A single tyrosine, set in a loop of ribosomal protein S6 from Piroplasmida, is the landmark of this binding site. Our starting design, a 93-residue minibinder, surrounds it with side chains from two helices and a strand.

The target sequence: MVFYESYLLFSKHITNEDIAALVSHISKLATINHGILLRTQDLGLRYTSHRVQKPRLGLFWYGKYYYVALAANPKVVPGLHKLYNSNEHILRHMTQRMLYRTNLITSPYSHLYQDP

The starting binder: GAYYDLNGNVKYDPDATPEEIAKFKKKYKKAMKQAAKDLAKDYKKHLRKKGVSKKRAKRLAKKFRKNLKKAFAKKDYSKVTYLDEDGKERSLN

In silico complex, binder last:
């Protein structure tokens, strides 16, 4: 069992229904490869800085960034690539082995709300 | 079964039995414990690359793993720290 992170760049026109369908497929693919989907997270609309910065995500476009963390047999990686490449809403994607600087444990809500 | 909402929260189908929910929670907890082990191994590898002795890297990685497992159980990551490229202690939070 190996831990992976995927970073996805969606077209800004992607719907919540499209995202839910994709997440369902990722979960099924993880389960088939003896694993489990651990977390997803909407990272929001982001620009890429072509001026001087290259984000570690390898994505350089404007769109909706999305995070996926899963555990599975390494054979899952080709399956994820095929799934992502076949999805018309995914402009770019990157999957990498989870490292100690993971986003797995960063909750979007752990620091979320301070009164305005 | 189990599914993930748009915010990444685990939800259970209305038909899910208590046994199915318990099985998923057990599998998830086991996976997170293994994640702590693997992340600590990666941290040790990073420390060794930066010139930390084998003995010290092992000790620091063991502490990192323990703190990470506690953080998963309590959902409190404030005590999980690592040494960065400059040797400064940083939080995962």
């Amino acid at each position: 069992m190996v831990f992976y992170e995927s970073y996805l760049l969606f077209s800004k026109h992607i719907t919540n229904e499209d995202i839910a369908a994709l997440v369902s497929h990722i979960s099924k693919l993880a389960t088939i490869n003896h694993g489990i989907l651990l977390r997803t997270q909407d990272l929001g609309l982001r620009y890429t800085s072509h001026r001087v910065q290259k984000p570690r995500l390898g994505l350089f476009w404007y769109g909706k960034y999305y995070y996926v963390a899963l555990a599975a047999n390494p054979k899952v990686v080709p399956g994820l690539h095929k799934l992502y490449n076949s999805n018309e809403h995914i402009l770019r994607h990157m999957t990498q082995r989870m490292l100690y600087r993971t986003n797995l444990i960063t909750s979007p809500y752990s620091h979320l709300y301070q009164d305005p | 079964g189990a599914y993930y909402d748009l915010n990444g929260n685990v939800k259970y189908d209305p038909d899910a039995t208590p046994e199915e929910i318990a099985k998923f929670k057990k599998k998830y907890k086991k996976a997170m414990k293994q994640a702590a082990k693997d992340l600590a191994k990666d941290y040790k590898k990073h420390l060794r690359k930066k010139g930390v002795s084998k003995k010290r890297a092992k000790r620091l990685a063991k502490k990192f793993r323990k703190n990470l497992k506690k953080a998963f159980a309590k959902k409190d990551y404030s005590k999980v720290t690592y040494l960065d490229e400059d040797g400064k202690e940083r939080s995962l939070n």

That tyrosine is the target's Y100. The binder's first helix also lies across target F3, I36 and L38, while its first strand and the following loop reach target L37, N16 and I19. Every structure and binding effect here is computed, and none is an experimental measurement. Each round makes replacements in the template, meaning the best design so far.

## Round 1

What consequence does Y4W+L6F have for binding? Prediction: binding becomes stronger.

On the binder's first strand, W4 gives up the tyrosine's hydrogen bond to the target's L37 backbone, but adds V23 and R39 to its packing against L37 and L38. In the next loop, F6 keeps the leucine's contacts with target N16 and I19 and gains a backbone hydrogen bond to Y66. The larger rings plausibly cover more nonpolar surface, though neither can be credited separately. This variant becomes the template.

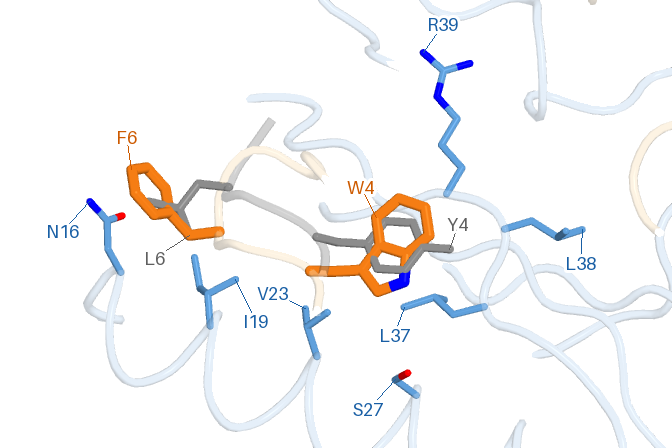
Y4W+L6F beside target N16, I19, V23, L37 and R39, with old side chains gray, new ones orange and target residues blue. The close-ups each come from a single predicted structure, whose polar contacts are dashed; the text follows the consensus of the predictions, so the two can differ.

## Round 2

Relative to the template, is Y3H+A35Q a tighter or a looser binder? Prediction: much looser.

Binder Y3, on the first strand, has no lasting contact with the target, while A35, on the first helix, rests against target F3. The variant cannot be placed reliably, so contacts cannot tell us which replacement is responsible.

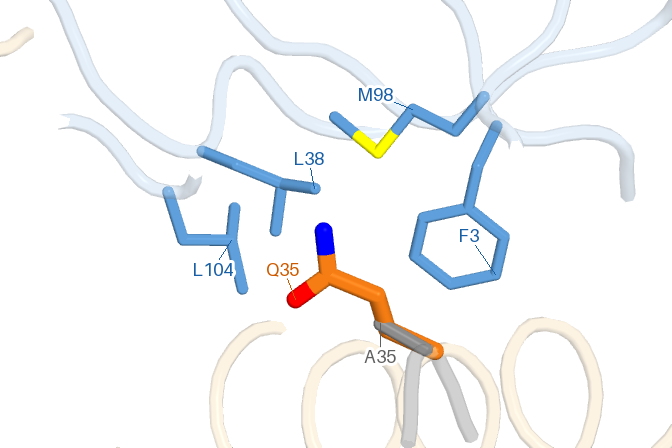
A35Q near target F3, L38, M98 and L104.

## Round 3

How does D38G+F72L alter the interaction with the target? Prediction: the interaction is diminished.

In the template, first-helix D38 leans on target F3, and second-helix F72 on target L104 and I105. Neither smaller residue maintains those contacts. Lost packing is a likely cause, and glycine may also destabilise the helix.

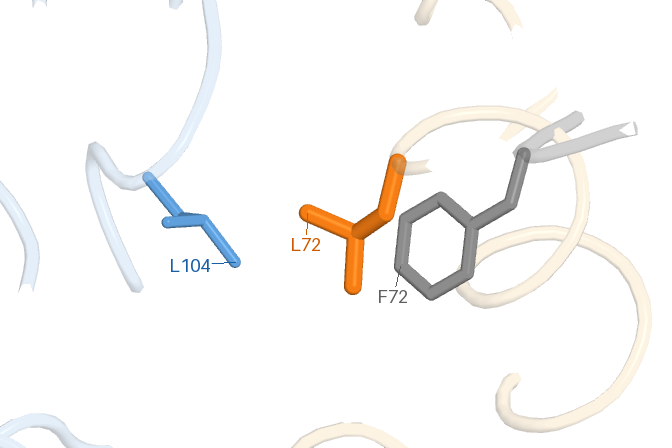
F72L near target L104, with the old binder laid onto the new pose.

## Round 4

What verdict would you give N9Y+F24N+K75N? Prediction: strongly unfavourable; binding goes down.

The binder adopts a different pose. Its first-helix F24 touches target I36 and P116, whereas N24 keeps only I36, and a small amide is probably a poor partner for these nonpolar residues. Binder position 9, on the second strand, merely grazes the target before and after, and loop position 75 makes no steady contact either way.

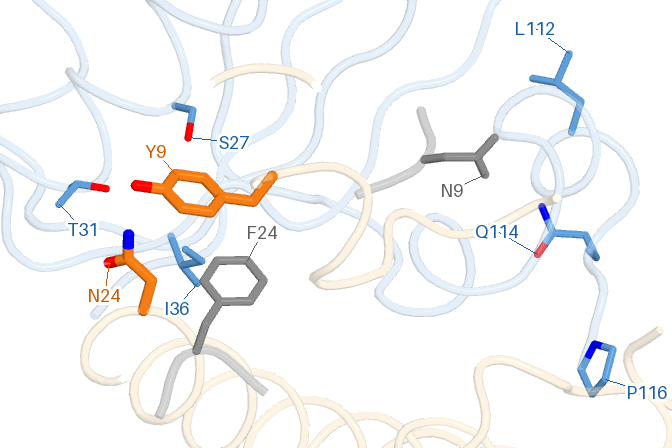
F24N+N9Y among target S27, I36, Q114 and P116.

## Round 5

What does D5L+K25Y do to binding? Prediction: binding becomes far weaker.

The binder's first-strand D5 only brushes target T40 and Y66, and first-helix K25 only brushes P116. Yet exchanging these charged residues for more hydrophobic ones leaves no dependable pose. Such faint contacts do not explain so large a loss.

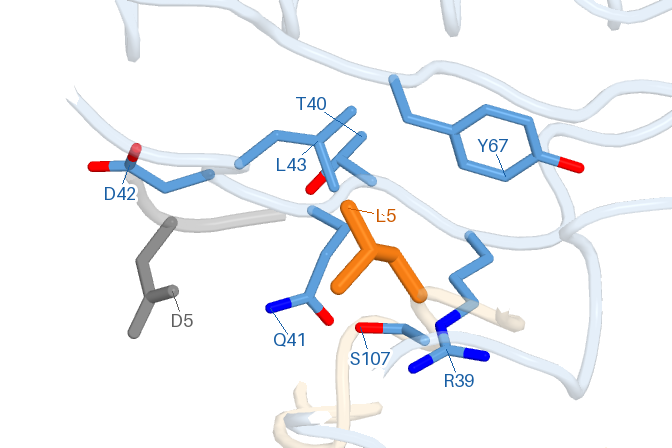
D5L laid onto the template's pose, near target R39, T40, Q41 and Y67.

## Round 6

Does F6E+Y28R+F64L bind more tightly or more loosely than the template? Prediction: far more loosely.

Three binder rings disappear together: F6 against target N16 and I19, first-helix Y28 against I36, L38 and P116, and second-helix F64 against Y100. No convincing complex emerges. Placing charges against largely nonpolar patches may be costly, but we cannot separate the three effects.

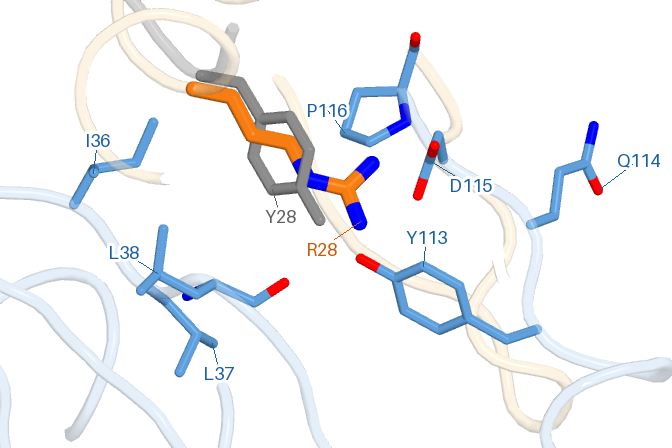
Y28R laid onto the template's pose, near target I36, L38, Y113 and P116.

## Round 7

How is the interaction changed by Y28R+D42S? Prediction: it is greatly diminished.

Besides packing, the template's Y28 forms hydrogen bonds to target Y113 and the L38 backbone. Farther along the same helix, binder D42 touches target L99 and bonds to the Y100 backbone. The variant's placement is uncertain, but arginine probably imitates the ring poorly, and serine may be too short to replace the aspartate.

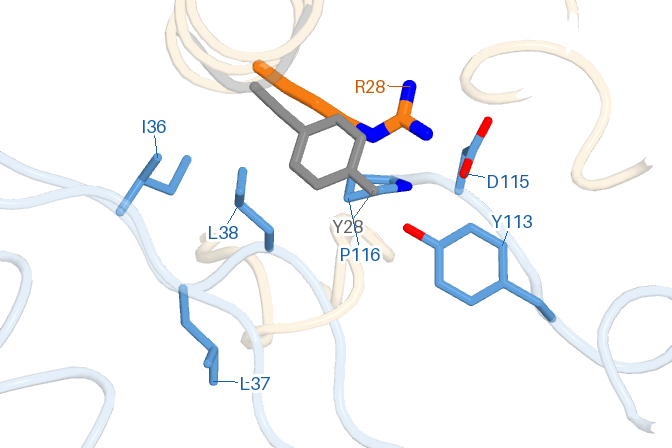
Y28R superimposed on the template's pose, beside target I36, L38, Y113 and D115.

## Round 8

What is your verdict on W4Y+A35Q+A71G? Prediction: strongly favourable; binding goes up.

Binder Q35 keeps the alanine's contact with target F3, reaches M98 and forms a hydrogen bond to R39, so its length and amide tip seem suited to this mixed surface. The restored Y4 lies against target V23, S27 and L37, with a backbone hydrogen bond to S24, and gives up the tryptophan's contacts with L38 and R39. Position 71, on the binder's second helix, has no steady contact before or after.

Elsewhere, binder N7 gains a backbone hydrogen bond to target T40, K75 a salt bridge to D115, and Y77 a contact with L104, while binder M32 and L68 lose packing. No single replacement earns the credit, but A35Q also appears in round 2, which suggests that the loss there comes from Y3H or the surrounding sequence. This variant becomes the template.

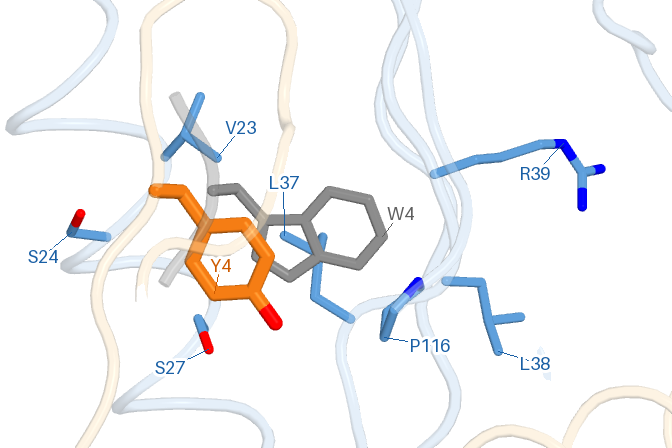
W4Y beside target V23, S24, S27 and L37.

## Round 9

What consequence does Q35W+N93H have for binding? Prediction: binding becomes much weaker.

Binder W35 keeps target F3 and reaches R101, L104 and I105, but loses M98 and the hydrogen bond to R39. The pose shifts, and binder Y4 leaves target V23, S24 and S27. The binder's last residue only skims T106 in either form. The bulky ring appears to win local contacts at the expense of the overall fit.

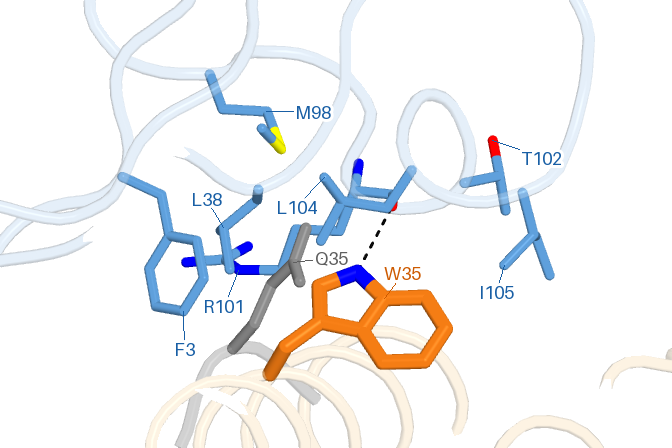
Q35W among target F3, M98, R101, L104 and I105.

## Round 10

Is N9A+L39M+D42E a tighter or a looser binder than the template? Prediction: much looser.

The binder's first-helix L39 nestles against target M98, L99, Y100 and T102, while M39 retains only Y100. Binder E42 gains a salt bridge to target R97 but loses the bond to the Y100 backbone. A9 forfeits the asparagine's hydrogen bonds to the target backbone at L112 and Q114. The new charge pair apparently cannot repay these losses.

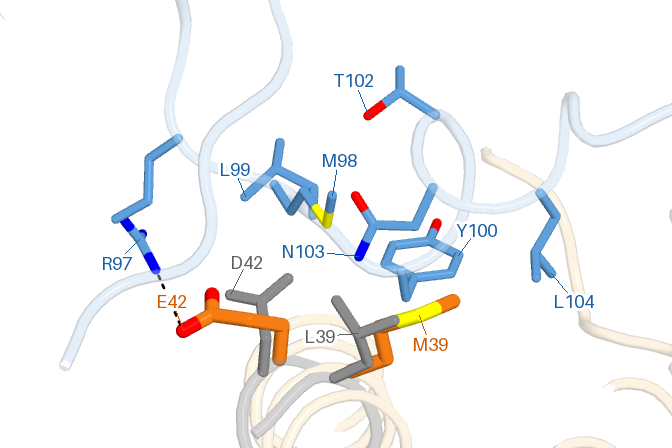
L39M+D42E beside target R97, M98, L99, Y100 and T102.

## Round 11

How does Y12Q+L39K+Y77M alter the interaction? Prediction: it is sharply diminished.

Binder K39 bonds to the target backbone at L99 and T102, but its packing shrinks to Y100. In a binder loop, M77 keeps target I105 and loses L104, while second-strand Q12 loses a glancing contact with P116. The pose moves, again drawing Y4 off the target helix. Together with round 10, this hints that position 39 needs leucine's branched, nonpolar shape.

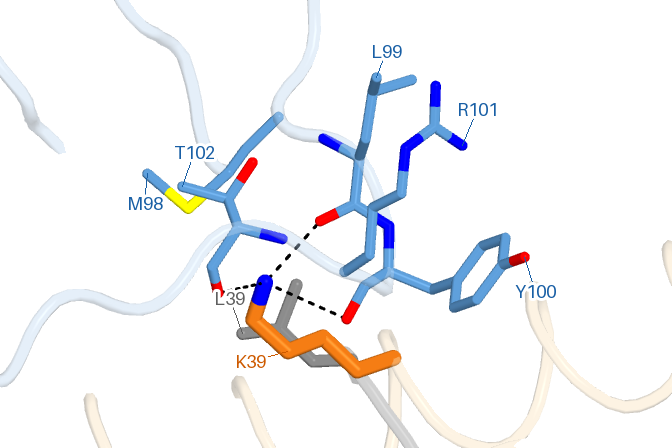
L39K against target M98, L99, Y100 and T102.

## Round 12

How would you judge G8N+K27Y? Prediction: strongly unfavourable; binding falls.

On the binder's second strand, G8 makes a backbone hydrogen bond to target T40. First-helix K27 bonds to the target's G35 backbone and touches I36. The variant has no trustworthy pose. Glycine may permit a backbone shape needed here, and tyrosine may not match lysine's flexible reach.

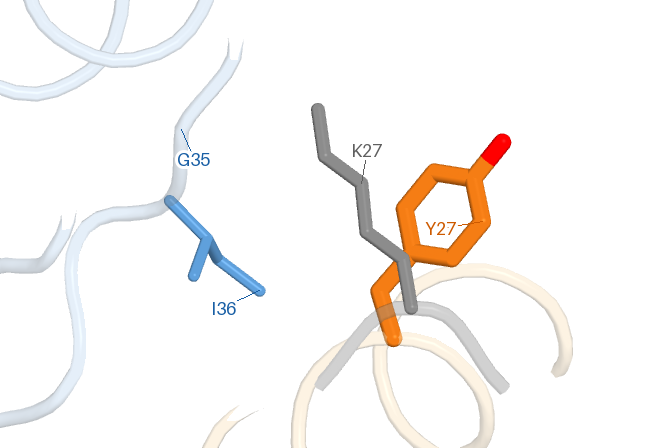
K27Y near target G35 and I36.

## Round 13

What happens to binding with N7Y+L92F? Prediction: it becomes far weaker.

Both positions lie in binder loops, with N7 making a backbone hydrogen bond to target T40 and L92 resting on R101 and L104. Larger rings might crowd these places, but without a reliable structure the cause stays open.

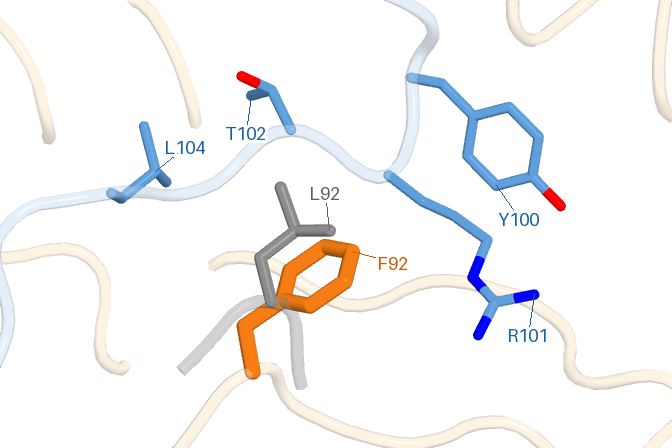
L92F laid onto the template's pose, near target Y100, R101 and L104.

## Round 14

Is K25M+D38S tighter or looser than the template? Prediction: looser.

Binder position 25 trades target P116 for Y113, while S38 still touches F3. Binder Y4 and V10 gain contacts with target Y109, but V10 and F24 lose P116, and Y28 loses its packing against D115. A poorer hold on the target's tail may explain the decline.

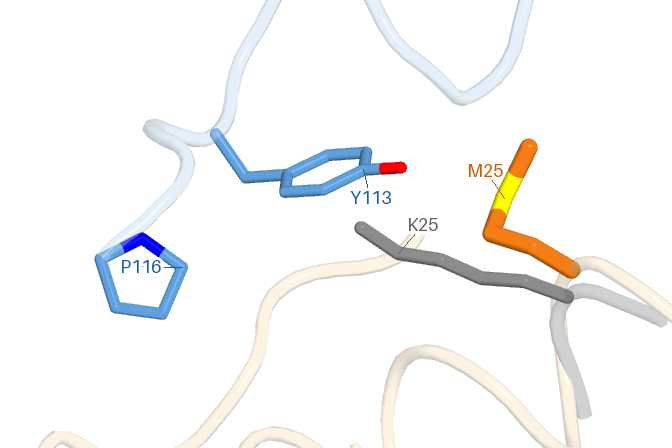
K25M beside target Y113 and P116.

## Round 15

How does Y4F+N7Q+Y28L affect the interaction? Prediction: it is greatly diminished.

In a shifted pose, binder F4 touches target L37 and L38 but no longer the helix, and Q7 loses the bond to T40. Binder L28 keeps only I36, giving up the tyrosine's contacts with L38, D115 and P116, including a hydrogen bond to D115. Binder V10, F24 and K25 also release P116. Even modest chemical changes, made together, seem able to unseat a broad surface.

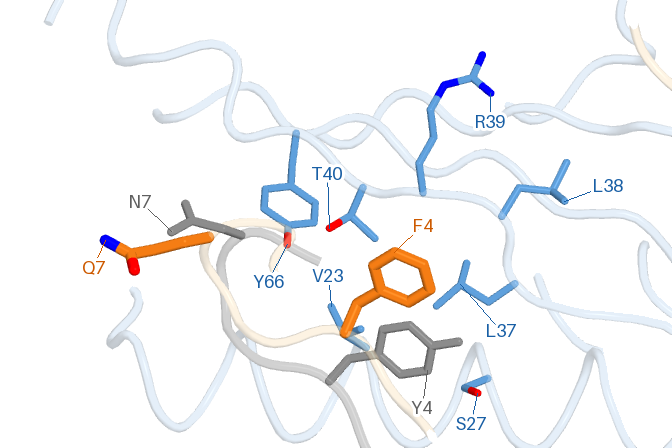
Y4F+N7Q near target V23, S27, L37, L38 and T40.

## Round 16

What verdict does K25T+D42N+F64D deserve? Prediction: strongly unfavourable; binding drops.

In the template, K25 touches target P116, while D42 and F64 both engage Y100. The variant cannot be positioned with confidence. A carboxylate is probably a poor substitute for the ring beside Y100, although the other replacements may contribute.

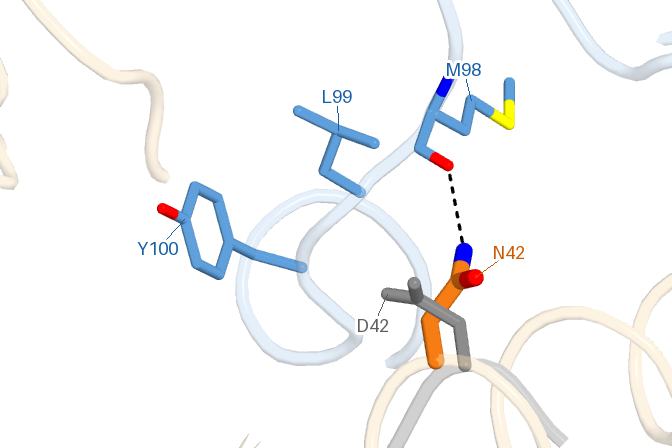
D42N laid onto the template's pose, beside target M98, L99 and Y100.

## Round 17

What consequence does F6H+D42Y have for binding? Prediction: binding becomes much weaker.

Histidine offers a more polar ring where binder F6 meets target N16 and I19, and tyrosine adds bulk where binder D42 meets the Y100 backbone. Either could disturb the fit, but there is no credible pose to inspect.

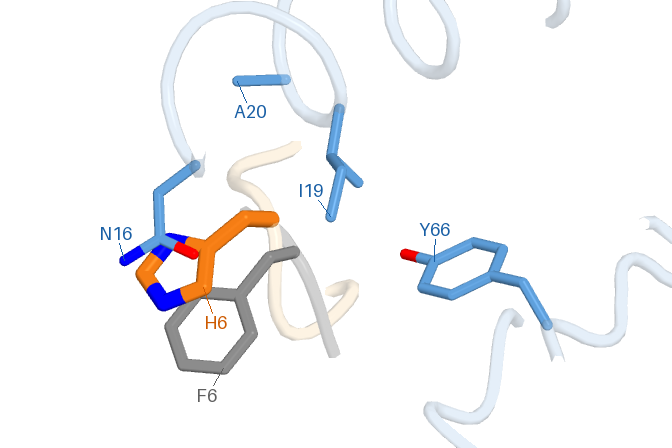
F6H near target N16, I19, A20 and Y66.

## What the target wants

The best design overall comes from round 8 and is predicted to bind far better than the start. It carries L6F+A35Q+A71G, with position 4 back at tyrosine.

The final binder: GAYYDFNGNVKYDPDATPEEIAKFKKKYKKAMKQQAKDLAKDYKKHLRKKGVSKKRAKRLAKKFRKNLKKGFAKKDYSKVTYLDEDGKERSLN

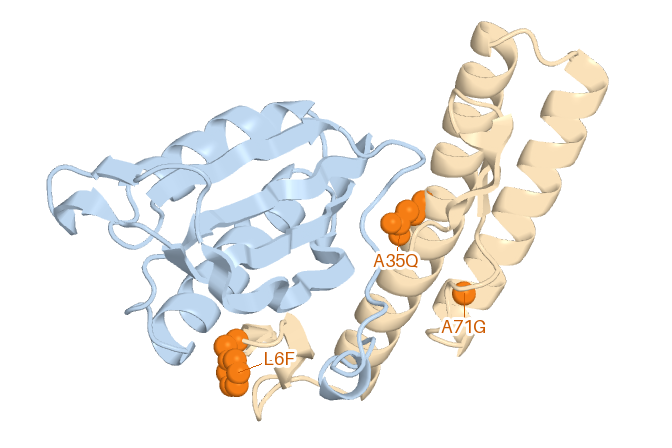
The whole final complex, with the target pale blue, the binder pale orange and side chains that differ from the start as orange spheres.

Because every round combines replacements, preferences at single positions remain inferences. Around target Y100, the predictions favour leucine at binder position 39, aspartate at 42 to meet the backbone, and the rings of Y43, H46, F64 and Y82. Nearby, binder F72, Y77 and L92 supply nonpolar cover for target L104 and I105.

Across the target's strands and tail, the predictions favour aromatic binder residues F24 and Y28 against I36 and P116, supported by hydrogen bonds from binder N9 and K27. Glutamine at binder position 35 links target F3, M98 and R39. Against the target helix, they favour binder Y4 and F6, with N7 and G8 holding the adjacent backbone to target T40.

The predictions discourage exchanging nonpolar interface residues for smaller or charged ones, adding bulk at binder position 35 or 42, and gaining a local contact while letting go of the target's helix or tail.